Editing a minibinder for a DUF6457 protein

The target is a DUF6457 domain-containing protein from Actinomycetes.

Target sequence: MRGDETEKMAAMNRWLDAVCAELEVDRSVMDANSAALLRLISDVAHGPSRPGAPLTAFLVGLAGASAPGPAAPAVGERIEKVSRLVESWPGAGAPA

Starting binder sequence: VDKKKIASTIVLVTVLGAAKFIEEVKKEKEEGEEDDEEAEEDIKIAEEVAKAGIELAKKILEE

Here is the predicted structure of the unmutated complex.
């Protein structure tokens, strides 16, 4: 692990901005949801299922993309729903 | 136009989540909380998921 995680995040953000511009998609999906998604992925990996964390991101993206209306709020709602599921998952919110 | 929105939403969310997971796995390996074998398997899963998201997005754009 290098001490340049901030540089990696900046590079990733620049790349995602370019992809959004090229595809003419709503940039707010990324801006509105990146912090919440990153937090969700960490919570899934440390709670319900470590290998399930990246699959959770895929399912959130799929569900958000399939919803009618703007992608940013659709993804955000799905992130919140899954975050609640993590909080209620057996063992995730209890000390034993 | 709808296909572009759908494809990019899938790929952007999937790749961002997979990248975060890989970063956490590498950090935990460096801190000694995960051995090399566990880290390798976790990273492989995340890479396969990112690949699946990219492939789905490409299929949507091509029909």
């Amino acid at each position: 692990m290098r001490g340049d995680e901030t540089e990696k995040m900046a590079a990733m953000n620049r790349w995602l901005d370019a992809v959004c511009a090229e595809l003419e998609v709503d940039r707010s999906v990324m801006d509105a949801n990146s912090a919440a998604l990153l937090r969700l992925i960490s919570d899934v990996a440390h709670g319900p299922s470590r290998p399930g964390a990246p699959l959770t991101a895929f399912l959130v993206g799929l569900a958000g993309a399939s919803a009618p209306g703007p992608a940013a709020p659709a993804v955000g709602e799905r992130i919140e729903k899954v975050s609640r599921l993590v909080e209620s998952w057996p063992g995730a919110g209890a000390p034993a | 136009v709808d296909k572009k929105k759908i494809a990019s939403t899938i790929v952007l969310v999937t790749v961002l989540g997979a990248a975060k997971f890989i970063e956490e796995v590498k950090k935990e390996k460096e801190e000694g909380e995960e051995d090399d074998e566990e880290a390798e398997e976790d990273i492989k899963i995340a890479e396969e998921v990112a690949k699946a998201g990219i492939e789905l997005a490409k299929k949507i754009l091509e029909e």

Every structure and outcome here is a model's prediction, not a laboratory measurement.

Would L12H and K26V help or hurt the interaction with the target?

Result: The prediction is that they hurt. Leu12, in the binder's first helix, packs against target Leu16 and Cys20. Histidine keeps Cys20, reaches Arg27 and Met30, and hydrogen-bonds to the Asp26 backbone, while binder Val26 only grazes target Lys8. A polar ring may be a poor substitute for leucine on this greasy patch. The starting binder remains the working design.

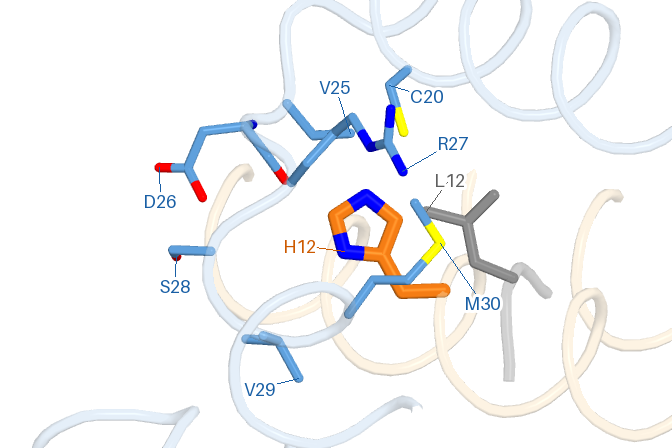
L12H near target Cys20, Asp26, Arg27 and Met30, with the old side chain gray, the new one orange and the target's residues blue. Only one of the repeated predictions is pictured each time, with dashes for its possible hydrogen bonds; the discussion ignores those that don't recur across predictions.

What happens to binding when the binder carries E34I and D42Y?

Result: Predicted binding stays about level. Glu34, in the binder's loop, and Asp42, in its second helix, both form salt bridges with target Arg50. Isoleucine hardly reaches that arginine, while tyrosine lies against it and Pro51. Added packing may offset the lost charge pairs. Neither edit is kept.

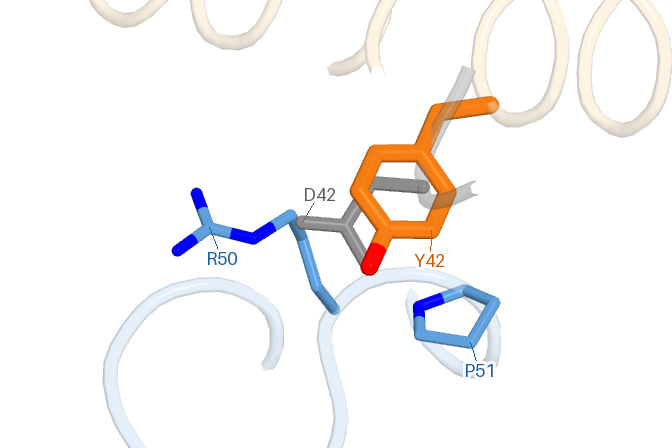
D42Y beside target Arg50 and Pro51.

Would a candidate with I6K, E34I and D42Y be stronger or weaker?

Result: Neither; it is modelled as roughly equivalent and is set aside. Binder positions 34 and 42 behave as before, and Lys6 rests on target Ala65 just as Ile6 does. Lysine's long hydrocarbon stem can plausibly stand in for isoleucine there.

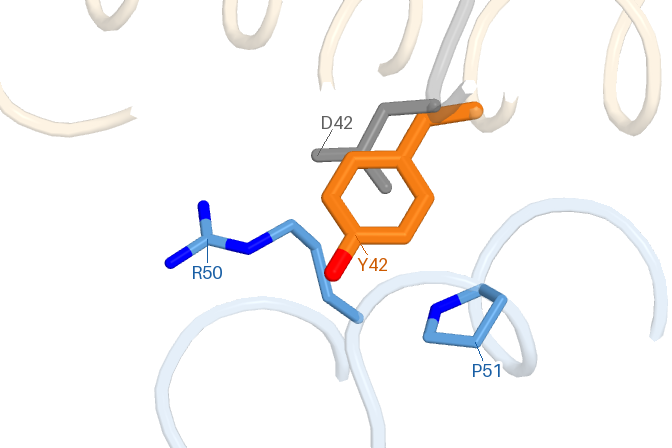
D42Y with target Arg50 and Pro51.

Does the binder gain or lose affinity with V1S and D42Y?

Result: It gains predicted affinity, and both edits enter the working design. Tyr42 again trades a salt bridge for packing on target Arg50 and Pro51, this time with binder Glu34 still in place. Neither valine nor serine at the binder's tip makes steady contact. Tyrosine's flat ring suits arginine and proline, but its share of the gain is uncertain.

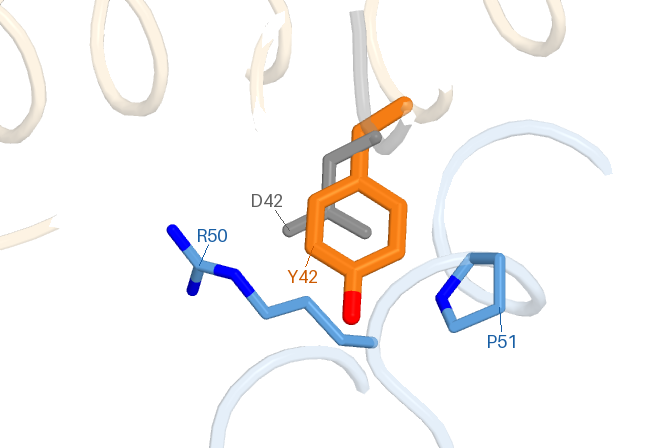
D42Y next to target Arg50 and Pro51.

How does a candidate with I6K, E28D and G53A fare against the working design?

Result: It fares better in the prediction, and all three edits carry forward. Binder Lys6 keeps the contact with target Ala65, and Asp28 preserves the salt bridge to target Arg50. In the second helix, Gly53 only brushes target Phe58, whereas alanine packs against it. That methyl group may fill a gap and steady the helix, though it is not tested alone.

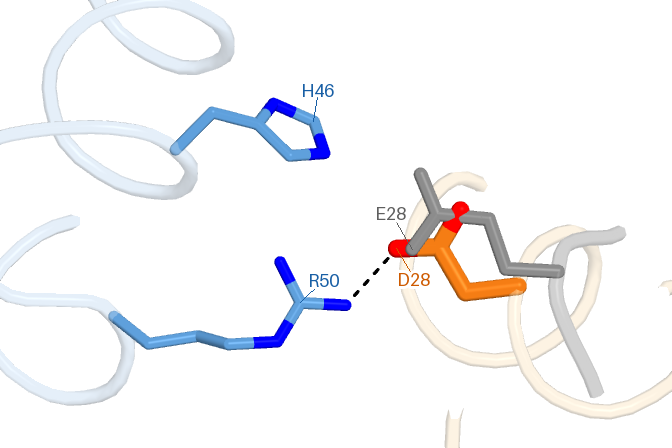
E28D near target His46 and Arg50.

Would L16A, F21L and E23D help or hurt?

Result: Neither, really, by prediction, so none is kept. Binder Leu16 covers target Met12, Ser34, Leu37 and Leu38, while alanine meets only Met30. Binder Phe21 spans target Ala45, Arg50, Ala53 and Pro54, and leucine retains the last two. Asp23 forms a salt bridge with target Lys8 but sits near the like-charged Glu5. The contacts do not clearly explain why so much lost packing costs so little.

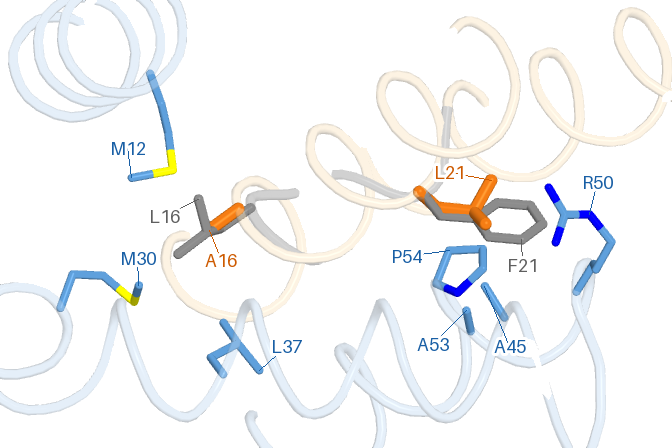
F21L and L16A among target Met12, Met30, Leu37, Ala45, Arg50, Ala53 and Pro54.

What happens to binding with K6N, V13I and D28E?

Result: Binding is expected to stay about level, and the working design stands. Binder Asn6 still meets target Ala65. Ile13 keeps valine's contacts with target Leu37, Val60, Gly61 and Val75 and adds Val29. Glu28 holds the salt bridge to target Arg50 and hydrogen-bonds to His46. Each position seems to tolerate its substitute.

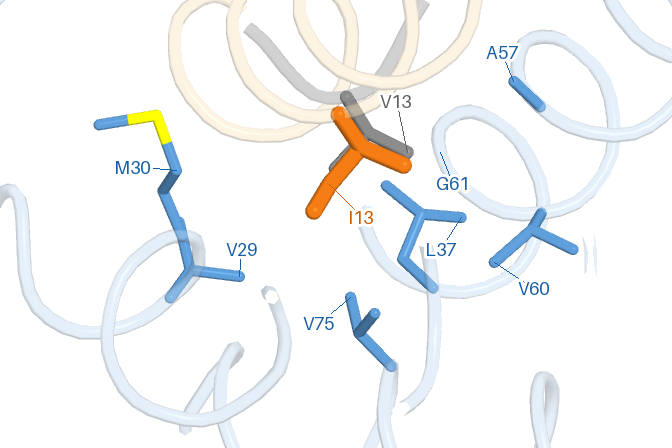
V13I among target Val29, Leu37, Val60, Gly61 and Val75.

Would L16A, F21I and Y42I make a stronger or a weaker candidate?

Result: Weaker, the model suggests, and it is dropped. Binder Ala16 hardly reaches target Leu37 and Leu38, Ile21 loses target Arg50, and Ile42 keeps Arg50 but loses Pro51. Since L16A was tolerated in other company, the cost may come from thinning several patches together, or from isoleucine's branched shape replacing flat rings.

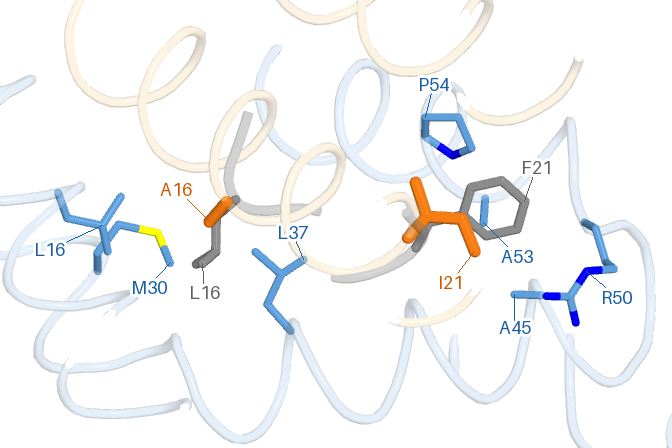
F21I and L16A near target Met30, Leu37, Ala45, Arg50, Ala53 and Pro54.

Is affinity gained or lost with L12N, Y42F and A46K?

Result: Predicted affinity falls, so the edits are discarded. Binder Leu12 now packs on target Cys20, Val29 and Met30. Asparagine leaves Cys20 and hydrogen-bonds to the backbone of Asp26, Val29 and Met30. Phe42 matches tyrosine's contacts, but Lys46 largely gives up alanine's fit against target Pro54. As with His12, new hydrogen bonds may not repay the loss of leucine, though Lys46 could also be responsible.

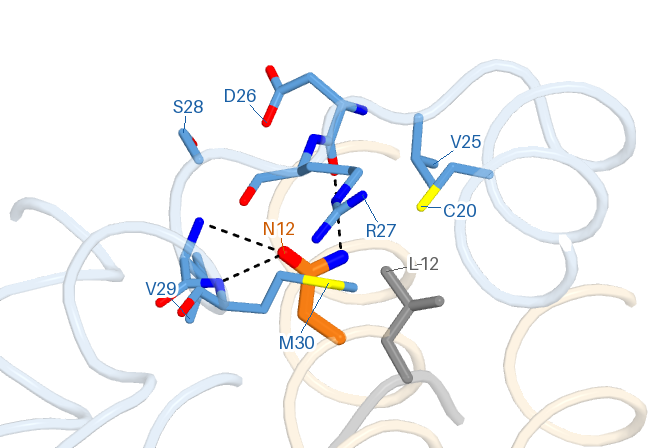
L12N beside target Cys20, Asp26, Val29 and Met30.

How does a candidate with V25L, Y42R and A46V compare with the working design?

Result: It is predicted to fare far worse and is dropped. The model cannot place it reliably, so only the old contacts offer clues. Binder Val25 and Tyr42 both lie near target Arg50, which another arginine might repel. Valine at 46 might also crowd target Pro54, where alanine sits.

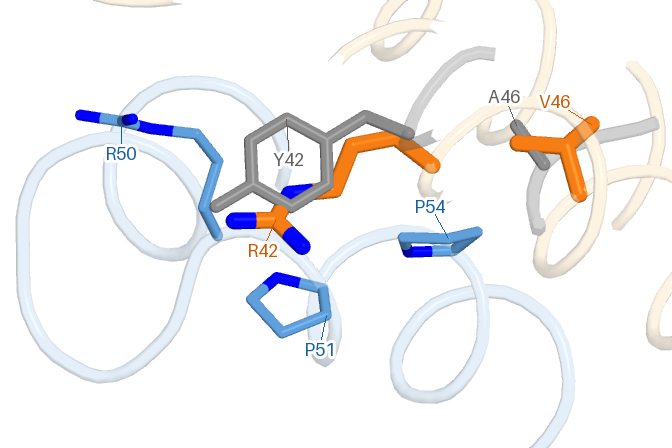
Y42R and A46V with target Arg50, Pro51 and Pro54.

Would S8W, V13F and G17W help or hurt?

Result: They hurt badly in the prediction, leaving no trustworthy bound structure, and are not kept. In the working design's first helix, Ser8 meets target Val25, Val13 nestles among target Leu37, Val60, Gly61 and Val75, and Gly17 faces target Leu37, Ile41 and Ala57. Large rings at these sites probably prevent the helix from lying close.

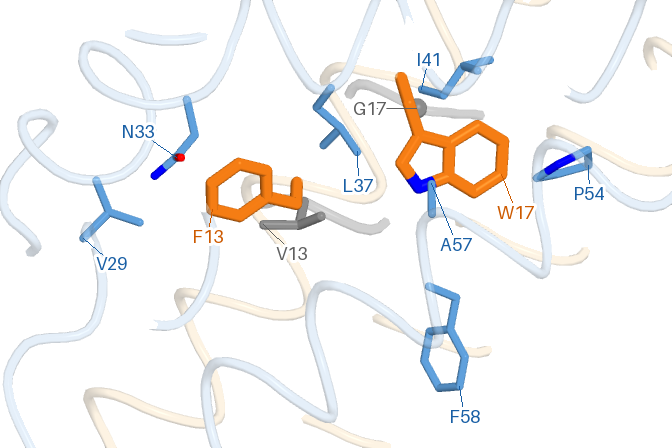
V13F and G17W near target Val29, Leu37, Ile41, Ala57 and Phe58.

What happens to binding with K6M, V25S and L56F?

Result: Predicted binding deteriorates, and the working design stays. Binder Met6 keeps target Ala65, while Ser25 gives up a faint contact with target Arg50. Leu56 packs on target Phe58, but phenylalanine leaves it and only skims Leu62. A salt bridge from binder Lys4 to target Glu24 also disappears. Lost cover on Phe58 is one plausible cause.

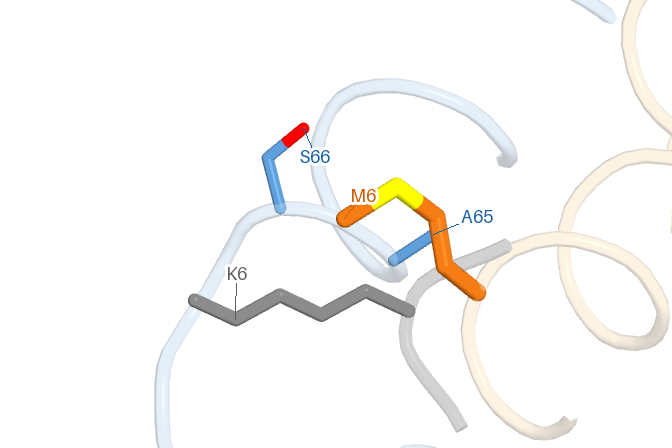
K6M beside target Ala65 and Ser66.

Would K4F, I10Y and V49L give a stronger or a weaker candidate?

Result: Much weaker, according to the model, so it is discarded. Binder Phe4 cannot make lysine's salt bridge to target Glu24. Ile10 packs on target Phe58, Leu62 and Ala65, of which tyrosine keeps only Leu62. Leu49 retains target Pro54 and Leu55 and reaches Phe58, but binder Ala53 and Leu56 both lose that ring. The extra bulk may disrupt the fit around it.

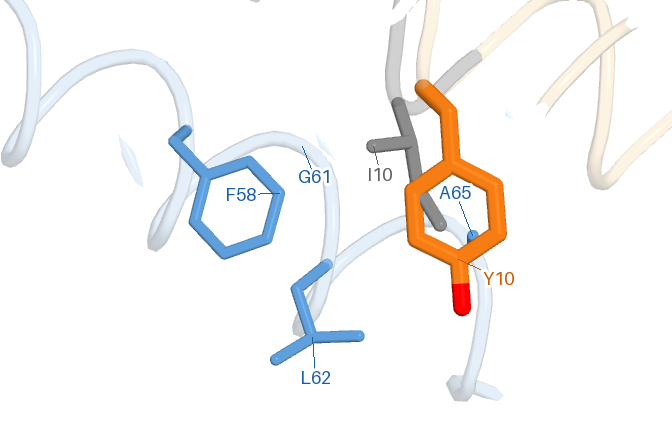
I10Y among target Phe58, Gly61, Leu62 and Ala65.

Does the binder gain or lose affinity with D2Q, A18V and E34I?

Result: It gains predicted affinity, and all three edits join the working design. Binder position 2 has no steady contact either way, and Val18 grazes target Pro54 as alanine does. Ile34 surrenders the salt bridge to target Arg50, but neighboring binder Glu33 takes it up. Binder Leu12 loses target Cys20. These contacts do not readily explain the gain.

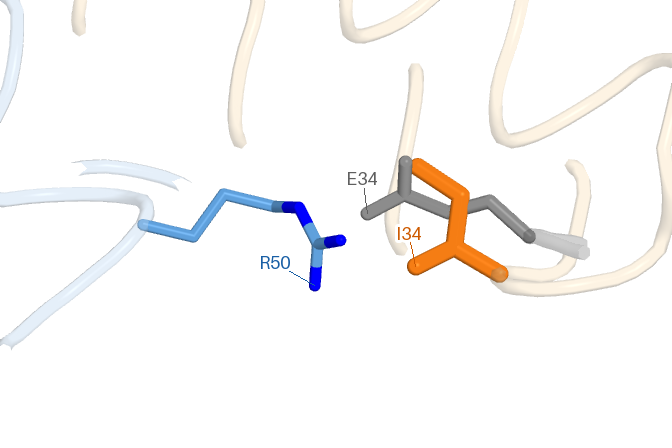
E34I near target Arg50.

How does a candidate with D36E and E62A fare against the working design?

Result: About equally, in the prediction, and it is not adopted. Both positions lie in the binder's second helix and make no steady target contact before or after, which fits the lack of change.

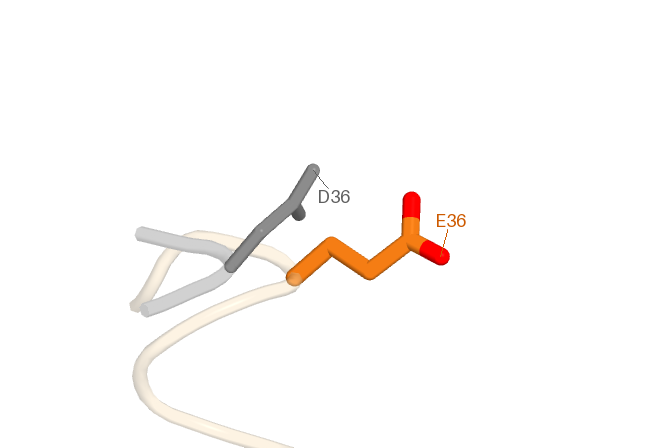
D36E, with no target residue close enough to be drawn.

Would K5Y, T9K and A53K help or hurt?

Result: They are predicted to hurt severely and are dropped; the model finds no dependable binding arrangement. In the working design, Lys5 only brushes target Asp26, Thr9 sits against target Ala65 and Ala71, and Ala53 meets target Phe58. Long, charged lysines probably fit poorly in those last two nonpolar spaces.

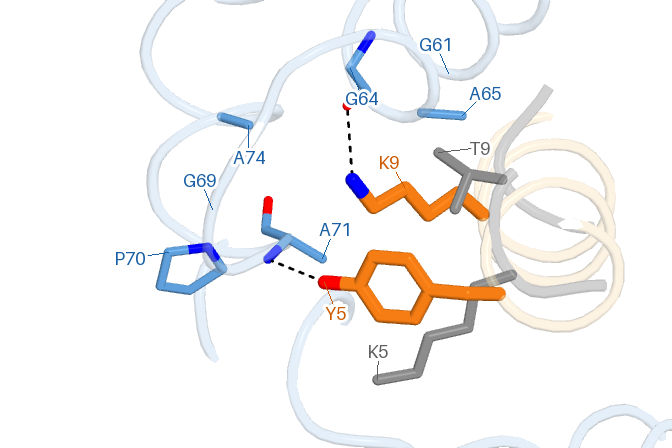
T9K and K5Y near target Gly64, Ala65, Gly69 and Ala71.

What happens to binding with E24D, Y42D and E63S?

Result: Predicted binding stays about level, and the edits are left out. Binder Asp24 meets target His46 as glutamate does, and position 63 stays clear of the target. Asp42 keeps target Arg50 but loses Pro51, while binder Ile34 packs on Arg50 and Glu38 forms a salt bridge to it. These neighbors may compensate, so tyrosine appears dispensable here.

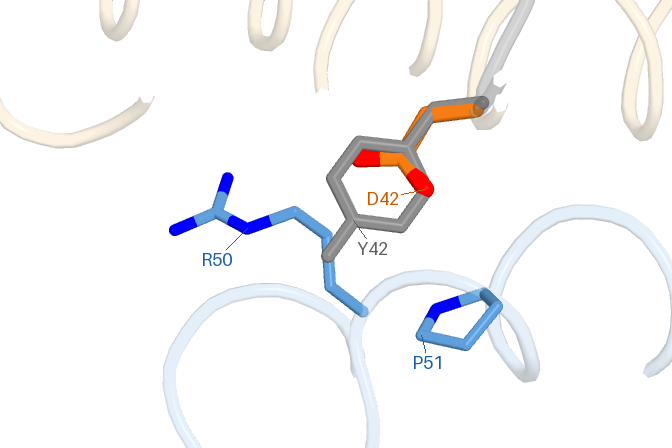
Y42D beside target Arg50 and Pro51.

The best design overall carries V1S, D2Q, I6K, A18V, E28D, E34I, D42Y and G53A. It is predicted to bind far better than the starting binder, with a confidently modelled interface.

Final sequence: SQKKKKASTIVLVTVLGVAKFIEEVKKDKEEGEIDDEEAEEYIKIAEEVAKAAIELAKKILEE

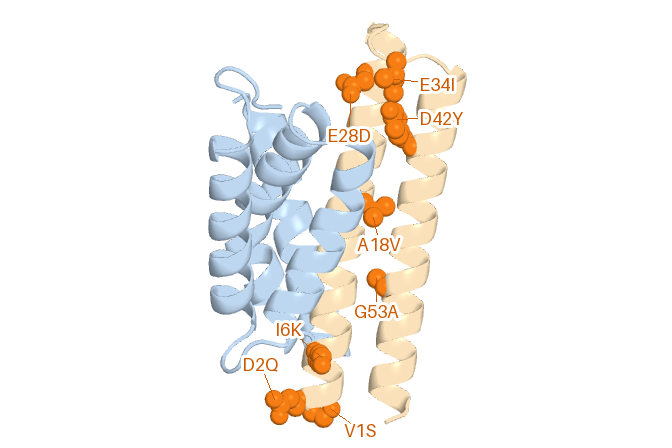
The final complex, with the target pale blue, the binder pale orange and side chains that differ from the start as orange spheres.

The predictions favor a close, mostly nonpolar fit. Binder Ile10, Thr14, Ala53 and Leu56 surround target Phe58, and Ala46 and Val49 meet target Pro54. Along the first helix, the favored side chains are small at 9 and 17, compact and hydrophobic at 13, and leucine at 12. Leu16 and Phe21 add packing, though smaller residues can be tolerated, and position 6 is permissive.

Around target Arg50, the predictions favor nearby acids, here binder Asp28 and Glu33, with tyrosine or aspartate at 42. They disfavor candidates with large rings at 8, 10, 13, 17 or 56, polar residues at 12, or positive charges at 9, 42, 46 or 53. Because the edits come in groups, these warnings apply most firmly to the combinations tried.